Scientist: The target is a TFIIS N-terminal domain-containing protein from Oryzeae: MVFQVPHQHWKRFLRAFTSVNEAIEAANPAISRAEFRNTSLKILEMLINENDAARAQELCVVLDDIMIQSLRTLEMVTVKPEMLASTDLVQDVGDLGKHESERVRGLATGIVRGWKASVKAELVKAAAAMEKLS

The starting antibody Fv is: VH: QVQLQHSGGGLEQPGGSLRISCAASGFDDDDYDESWVRQAPGKGLQWVSTISSYLGITHYADSVRGRFTVSRDTSKNMVYLQMNSLRVEDTALYYCVKGDGVFDFWGQGTLVTVSS VL: DIQMTQSPATLSVSPGETVTLSCRASQSVGFGYAWYRHKAGQAPMILVSGANPQHSGAPARFSGSGYGTEFTLTITSLQSEDFAVYYCLQNYKRRGTFGQGTKVEVK

Computed backbone of the complex, before any changes:
């Protein structure tokens, strides 16, 4: 039996939205994500109930644009290593590397690469500090 | 068309090791997460582990963390579950599963029995 | 971990009837849920999911509904192969959990 999986990649966007929204709010509590949460939910509900392929694609483009804006906001806030270690944020953003939009893929991949470099730099800094204790 | 073929099950002693495998065919791409789900005799379904499609990030149920390792060989379309330090309660029918967000495609399962 | 509670535990019905099975999550899982039919001697089969409430790979008599914490599976015009155990699943945060199962049996 062959299962048809149109729109399956959209489910991963919603997990990424949750993780991105929570990370933004944790990094800067002054930034509210309530409107972005409400908007993406309404669009997803419309998409799930949509039978017309052209209209479904239009809703997908809107979700892509909301994700792009959210990723740009995520780039601008400081995400602490403990957030990366204690949540699914790295995986949820990293999974966007499979997104069909190059803009989404490029932003997501760049963010994960930046986090890896930042954690690596902190480890090098910690190792140097430990050697000074001798 | 799409198929998940199991191999590698059998009988092992407590404390022993076993590797079970799953071969995928008929899938157009490798963009699915790959998971193991088990069912012990007389029990319901229990998720065991997942390896993510893009970054290969692994997740484990608490009952198997530190003892089981999930891995993938994309060149062979194979998924493996290395089971170490086996316990009697690991006795189950083990299913390999592919999916995107949920568990879409299931193999027929392979039986792992752990007893003295 | 998120608990999935199914009801009823057992359902006795006749072929041709329409039934509704229920599942409740202990916290919101959004659309990250699915329903499976598990017949003895066979692998579980996906019937519906939150993102695909009328899944094209499953018979049209199966439909799903729900969001967040409460979900239903509706089976119209039960067939002989539908007397089986049904499981709901959440996999919202990649730590999947199944409900305990609902056994649908012939009256």
């Amino acid at each position: 039996m062959v299962f048809q999986v149109p729109h399956q990649h959209w489910k991963r966007f919603l997990r990424a939205f949750t993780s991105v929204n929570e990370a933004i709010e944790a990094a800067n509590p002054a930034i509210s994500r309530a409107e972005f949460r409400n908007t993406s939910l309404k669009i997803l509900e419309m998409l799930i109930n949509e039978n017309d392929a052209a209209r479904a694609q239009e809703l997908c483009v809107v979700l892509d644009d909301i994700m792009i804006q959210s990723l740009r906001t995520l780039e601008m806030v400081t995400v602490k290593p403990e957030m990366l270690a204690s949540t699914d944020l790295v995986q949820d953003v990293g999974d966007l590397g499979k997104h069909e939009s190059e803009r989404v893929r490029g932003l997501a991949t760049g963010i994960v690469r930046g986090w890896k470099a930042s954690v690596k730099a902190e480890l090098v800094k910690a190792a140097a500090a430990m050697e000074k204790l001798s | 068309q799409v198929q998940l073929q199991h191999s590698g099950g059998g009988l092992e002693q407590p404390g022993g090791s076993l590797r079970i495998s799953c071969a995928a065919s008929g899938f157009d791409d490798d963009d699915y997460d790959e998971s193991w789900v088990r069912q012990a005799p007389g029990k319901g379904l229990q998720w065991v582990s997942t390896i993510s499609s893009y970054l290969g990030i692994t997740h484990y149920a608490d009952s198997v963390r530190g003892r089981f390792t999930v891995s993938r060989d994309t060149s062979k379309n194979m998924v493996y579950l290395q089971m170490n330090s086996l316990r009697v309660e690991d006795t189950a029918l083990y299913y390999c599963v592919k999916g995107d967000g949920v568990f879409d495609f299931w193999g027929q399962g392979t039986l792992v029995t752990v007893s003295s | 971990d998120i608990q999935m509670t199914q009801s009823p535990a057992t359902l006795s019905v006749s072929p041709g009837e329409t039934v509704t099975l229920s599942c409740r999550a202990s916290q919101s899982v959004g659309f990250g849920y699915a329903w499976y039919r598990h017949k003895a001697g066979q692998a579980p089969m996906i019937l519906v999911s939150g993102a695909n409430p009328q899944h094209s790979g499953a018979p049209a008599r199966f439909s799903g509904s729900g969001y967040g914490t409460e979900f239903t599976l509706t089976i119209t015009s039960l067939q002989s192969e539908d007397f089986a155990v049904y499981y709901c699943l959440q996999n919202y945060k990649r730590r999947g959990t199944f409900g305990q199962g609902t056994k649908v049996e012939v009256k």

What does the site look like?

Colleague: It is mostly helical. The target offers basic Lys11, Arg12 and Arg15, hydrophobic Leu14, Leu41, Leu44 and Ile48, and a largely polar stretch from Asp88 to Lys98. Every structure, gain, loss and tie here is computed rather than measured. Numbering runs sequentially along each chain, and residues without a chain label are the target's.

Scientist: Does the mutant with heavy-chain Y54L and light-chain Y92L and K93R bind more tightly than the start?

Colleague: Yes, it is predicted to, and it becomes the incumbent, the design that further swaps build on. Light-chain Arg93 forms a salt bridge with Glu22, which the lysine only grazed, and light-chain Leu92 trades a backbone hydrogen bond to Arg15 for packing on Thr18. Heavy-chain Leu54 gives up the tyrosine's contacts with Gly97 and Lys98, while its backbone bonds to Gln91. The pose also shifts, pairing heavy-chain Asp33 with Arg15, so no single swap earns the credit.

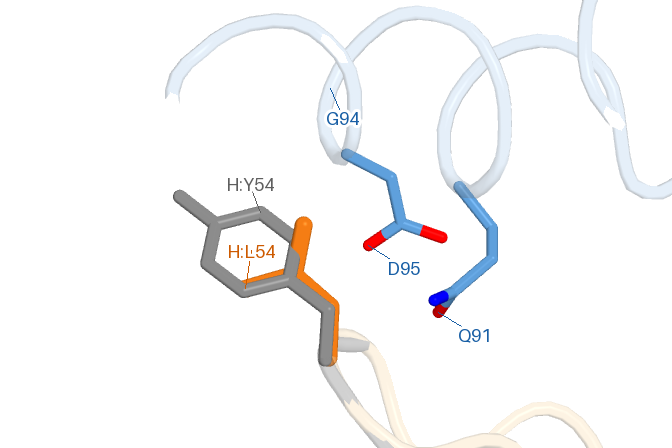
Heavy-chain Y54L near Gln91, Gly94 and Asp95, with the old binder laid onto the new pose, the old side chain gray, the new orange and target residues blue. Each close-up shows one of several predicted models, with close polar atoms joined by dashes; the text counts only contacts that most of the models share.

Scientist: Would light-chain F31H bind less well than the incumbent?

Colleague: Yes, far less well, by prediction. The phenylalanine nestles against Trp10, Leu41, Leu44, Glu45 and Ile48, whereas histidine yields no reliable pose. This greasy patch probably suits a smaller, polar ring poorly.

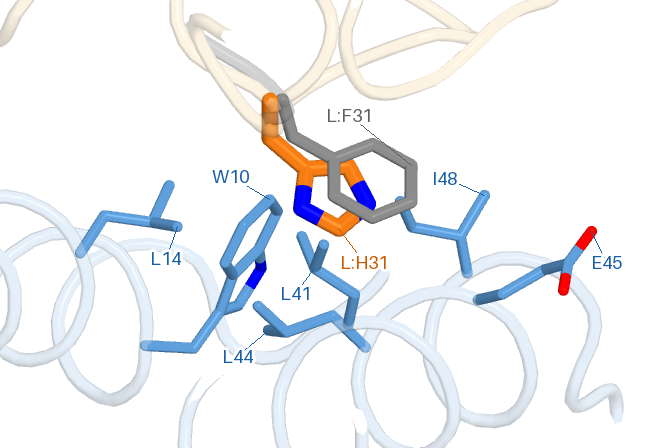
Light-chain F31H laid onto the earlier pose, near Leu41, Leu44 and Ile48.

Scientist: Is it correct that heavy-chain D31E with light-chain P53M and L92Q outperforms the incumbent?

Colleague: No, it is expected to underperform. Heavy-chain Glu31 still touches Arg12 and Lys98 but lacks the aspartate's salt bridges. Light-chain Met53 lies against His7, Trp10 and Lys11, and light-chain positions 31 and 53 both lose Ile48. These losses may outweigh the bond from light-chain Gln92 to Arg15's backbone.

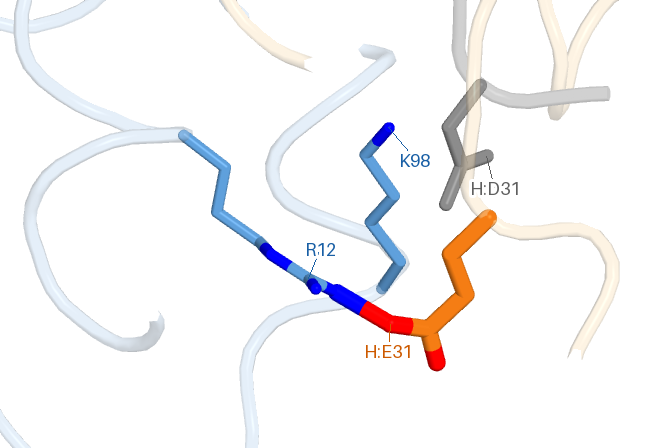
Heavy-chain D31E with Arg12 and Lys98.

Scientist: Tell me whether heavy-chain D33E, H59F and D100K leave binding better or worse.

Colleague: Far worse in the modelling, with no dependable pose. In the incumbent, heavy-chain Asp33 pairs with Arg15, heavy-chain His59 bonds to Asp88, and heavy-chain Asp100 touches Lys11. A lysine facing this basic stretch could be repelled, though any of the three swaps might be responsible.

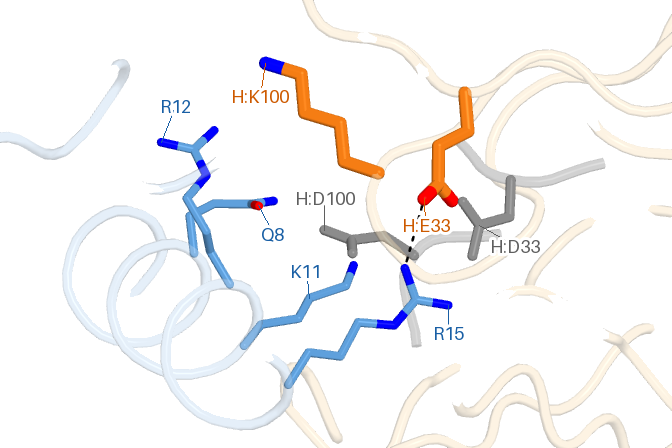
Heavy-chain D100K and D33E with Lys11, Arg12 and Arg15.

Scientist: Does heavy-chain G101F with light-chain S56G and L92R bind more tightly?

Colleague: No, predicted binding is far weaker. Heavy-chain Phe101 presses against Leu14 and Arg15, where glycine hardly reached. Light-chain Arg92 exchanges Thr18 packing for bonds to Arg15 and Glu22, and light-chain position 56 has no lasting contact either way. The contacts don't explain the drop.

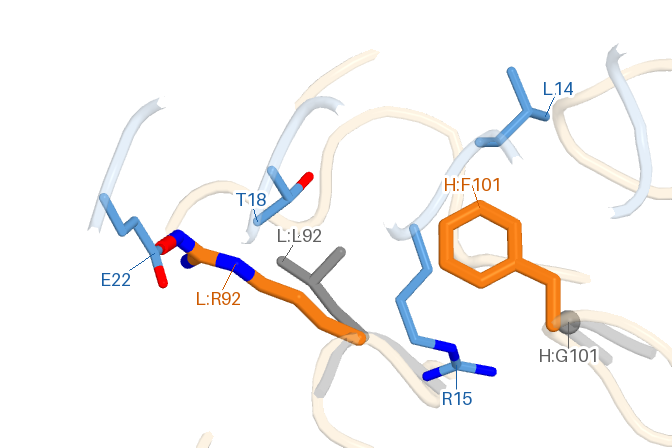
Light-chain L92R and heavy-chain G101F with Leu14, Arg15, Thr18 and Glu22.

Scientist: Would heavy-chain G101N alone bind less well?

Colleague: No, it is predicted to bind better, and it is carried forward. The asparagine hydrogen-bonds to Lys11's backbone, while its own backbone bonds to Arg15. A modest polar side chain seems to anchor this part of CDR-H3.

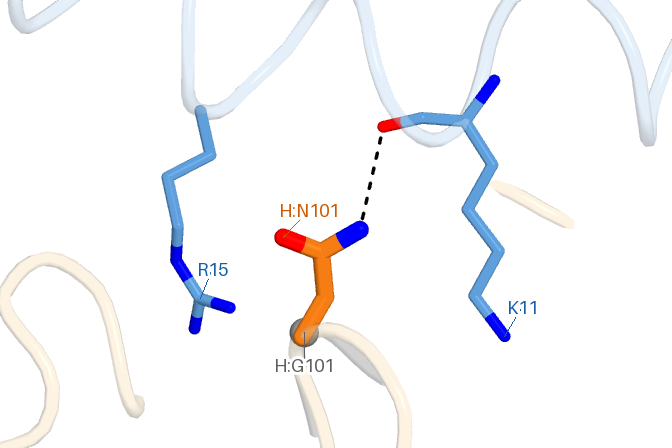
Heavy-chain G101N with Lys11 and Arg15.

Scientist: Is it fair to say that heavy-chain N101W with light-chain F31D outperforms the new incumbent?

Colleague: No, its computed binding falls far short, and no convincing pose emerges. One swap removes the amide that bonds to Lys11, and the other puts a charge against the hydrophobic patch. Either could be costly.

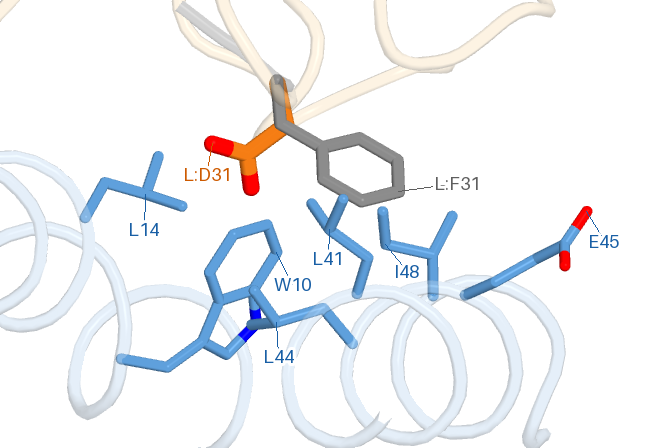
Light-chain F31D laid onto the earlier pose, beside Leu41, Leu44 and Ile48.

Scientist: Does light-chain N91D leave binding better or worse?

Colleague: Much worse, the prediction says. Its backbone bond to Arg15 survives, but elsewhere heavy-chain Ser52 and Ser53 lose their bonds to Gln91, and heavy-chain Asp31 loses its salt bridge with Lys98. The added charge may disturb the wider fit, even with an arginine nearby.

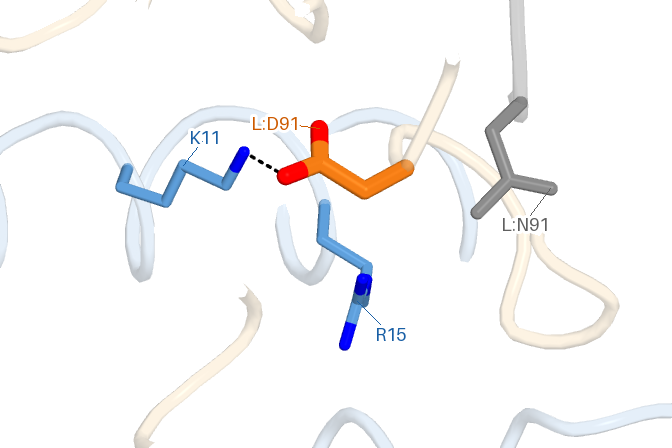
Light-chain N91D with Lys11 and Arg15.

Scientist: Do light-chain F31W and R93K tighten binding?

Colleague: No, modelled binding is about as tight, so the incumbent stays. Tryptophan covers much the same patch as phenylalanine, and lysine keeps the salt bridge with Glu22. Both swaps appear to preserve the useful chemistry.

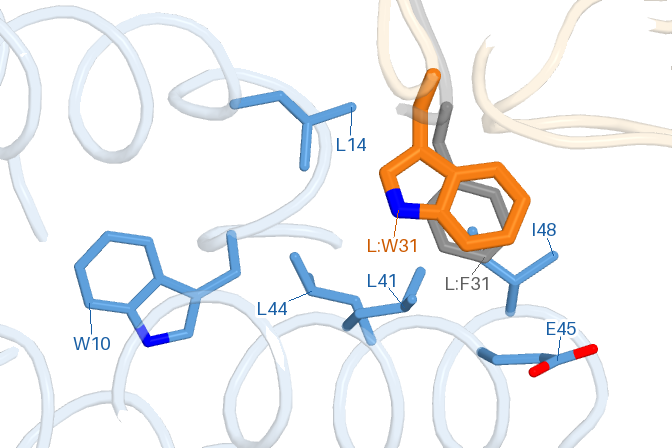
Light-chain F31W with Leu14, Leu41, Glu45 and Ile48.

Scientist: Would heavy-chain L54N bind less well?

Colleague: No, it is expected to bind better, and it takes over as incumbent. Leucine rested on Gly94 and bonded to Gln91 through its backbone. Asparagine hydrogen-bonds to Asp95 and Lys98, plausibly a better match for this charged surface, although light-chain Arg94 loses its pairing with Asp95.

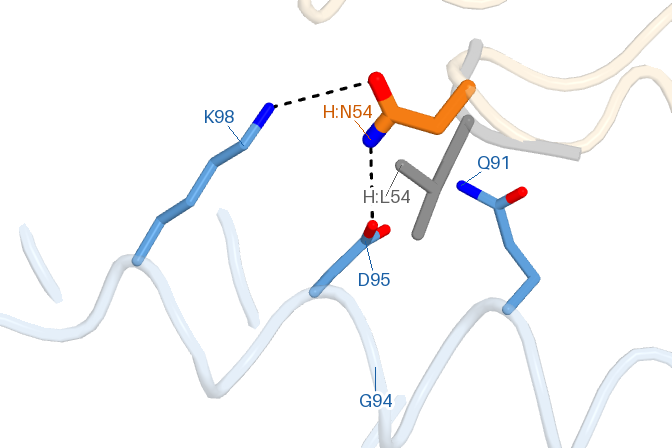
Heavy-chain L54N with Gln91, Gly94, Asp95 and Lys98.

Scientist: Is it correct that light-chain G32I with N52E outperforms that design?

Colleague: Correct, as predicted, and both swaps stay. Light-chain Ile32 reaches Leu14, where glycine made no stable contact. Light-chain Glu52 still leans on Lys11 but loses the asparagine's hydrogen bond, and it is heavy-chain Asp100 that gains a salt bridge to that lysine. The swaps' contributions can't be separated.

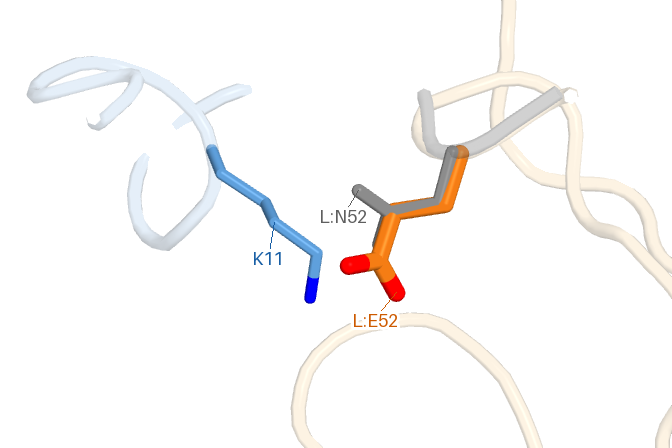
Light-chain N52E with Lys11.

Scientist: Tell me whether heavy-chain N54G makes binding better or worse.

Colleague: Neither; predicted binding looks about equal, and asparagine stays. Glycine merely brushes Gln91 and gives up the bonds to Asp95 and Lys98. So the earlier gain may owe more to removing leucine than to making those bonds.

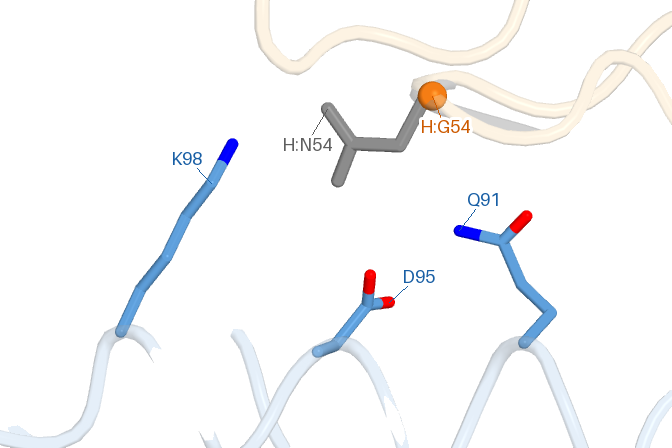
Heavy-chain N54G with Gln91, Asp95 and Lys98.

Scientist: Does the mutant with heavy-chain L55F and light-chain R94D bind more tightly?

Colleague: No, far less tightly in the modelling. Light-chain Asp94 pairs with Arg15, but forfeits the arginine's salt bridges to Asp88 and Asp92 and sits close to Asp88's like charge. Heavy-chain Phe55 trades Val90 contact for Gly94, and CDR-H3 loses backbone bonds to Arg15. The charge reversal is a plausible cause, though it isn't isolated.

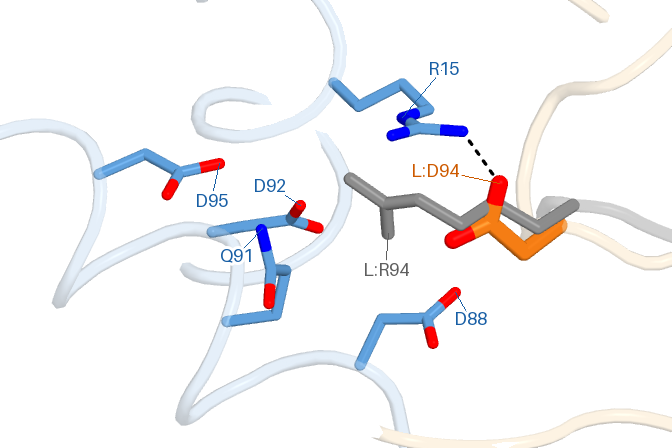
Light-chain R94D with Arg15, Asp88 and Asp92.

Scientist: Would heavy-chain H59V with light-chain G30M and I32D bind less well?

Colleague: Yes, the predicted loss is large. Heavy-chain Val59 drops the hydrogen bond to Asp88, light-chain Asp32 scarcely reaches Leu14, and light-chain Asn91 and Leu92 lose their backbone bonds to Arg15. New packing of light-chain Met30 on Leu41 apparently cannot compensate.

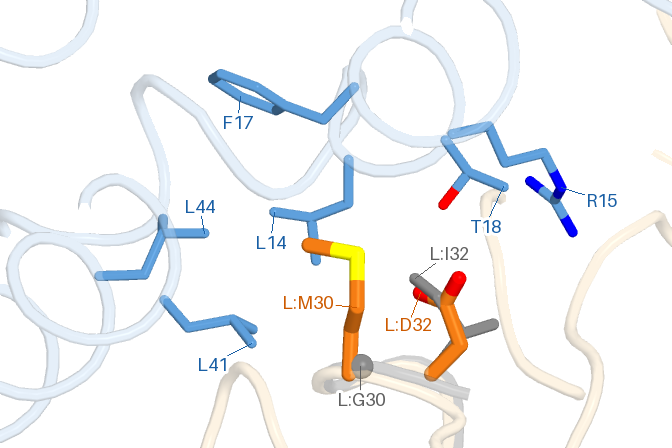
Light-chain G30M and I32D with Leu14, Arg15 and Leu41.

Scientist: Which design comes out best?

Colleague: The one carrying heavy-chain Y54N and G101N with light-chain G32I, N52E, Y92L and K93R. It has a confidently modelled interface and is predicted to bind far better than the start: VH: QVQLQHSGGGLEQPGGSLRISCAASGFDDDDYDESWVRQAPGKGLQWVSTISSNLGITHYADSVRGRFTVSRDTSKNMVYLQMNSLRVEDTALYYCVKGDNVFDFWGQGTLVTVSS VL: DIQMTQSPATLSVSPGETVTLSCRASQSVGFIYAWYRHKAGQAPMILVSGAEPQHSGAPARFSGSGYGTEFTLTITSLQSEDFAVYYCLQNLRRRGTFGQGTKVEVK

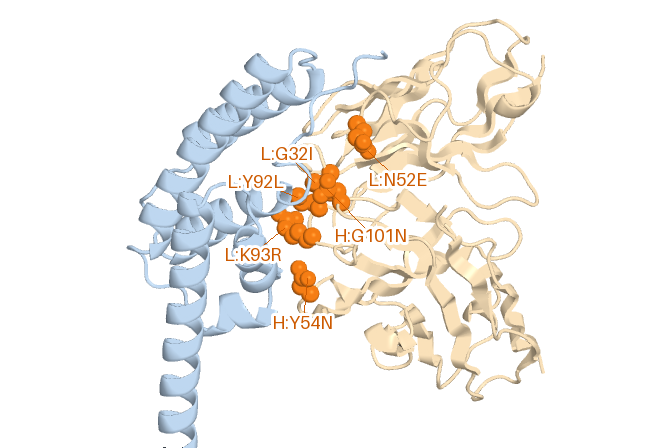
The final complex, with the target pale blue, the binder pale orange and side chains that differ from the start as orange spheres.

Scientist: So what does this target want from a binder?

Colleague: The predictions favor a large hydrophobic aromatic at light-chain 31 against Leu41 and Ile48, and probably a nonpolar neighbor at light-chain 32 for Leu14. They favor matched charges, with heavy-chain aspartates 31, 33 and 100 facing the basic residues, a positive side chain at light-chain 93 for Glu22, and light-chain Arg94 for Asp88 and Asp92. Hydrogen bonds complete the fit, from heavy-chain Asn101 to Lys11 and Arg15, heavy-chain serines 52 and 53 to Gln91, and heavy-chain His59 to Asp88. At heavy-chain 54, asparagine and glycine serve about equally.

They disfavor polar residues on the hydrophobic patch and aspartate at light-chain 91. Less certainly, because those swaps come in combinations, they also disfavor bulky aromatics at heavy-chain 101 and reversed charges at heavy-chain 100 or light-chain 94.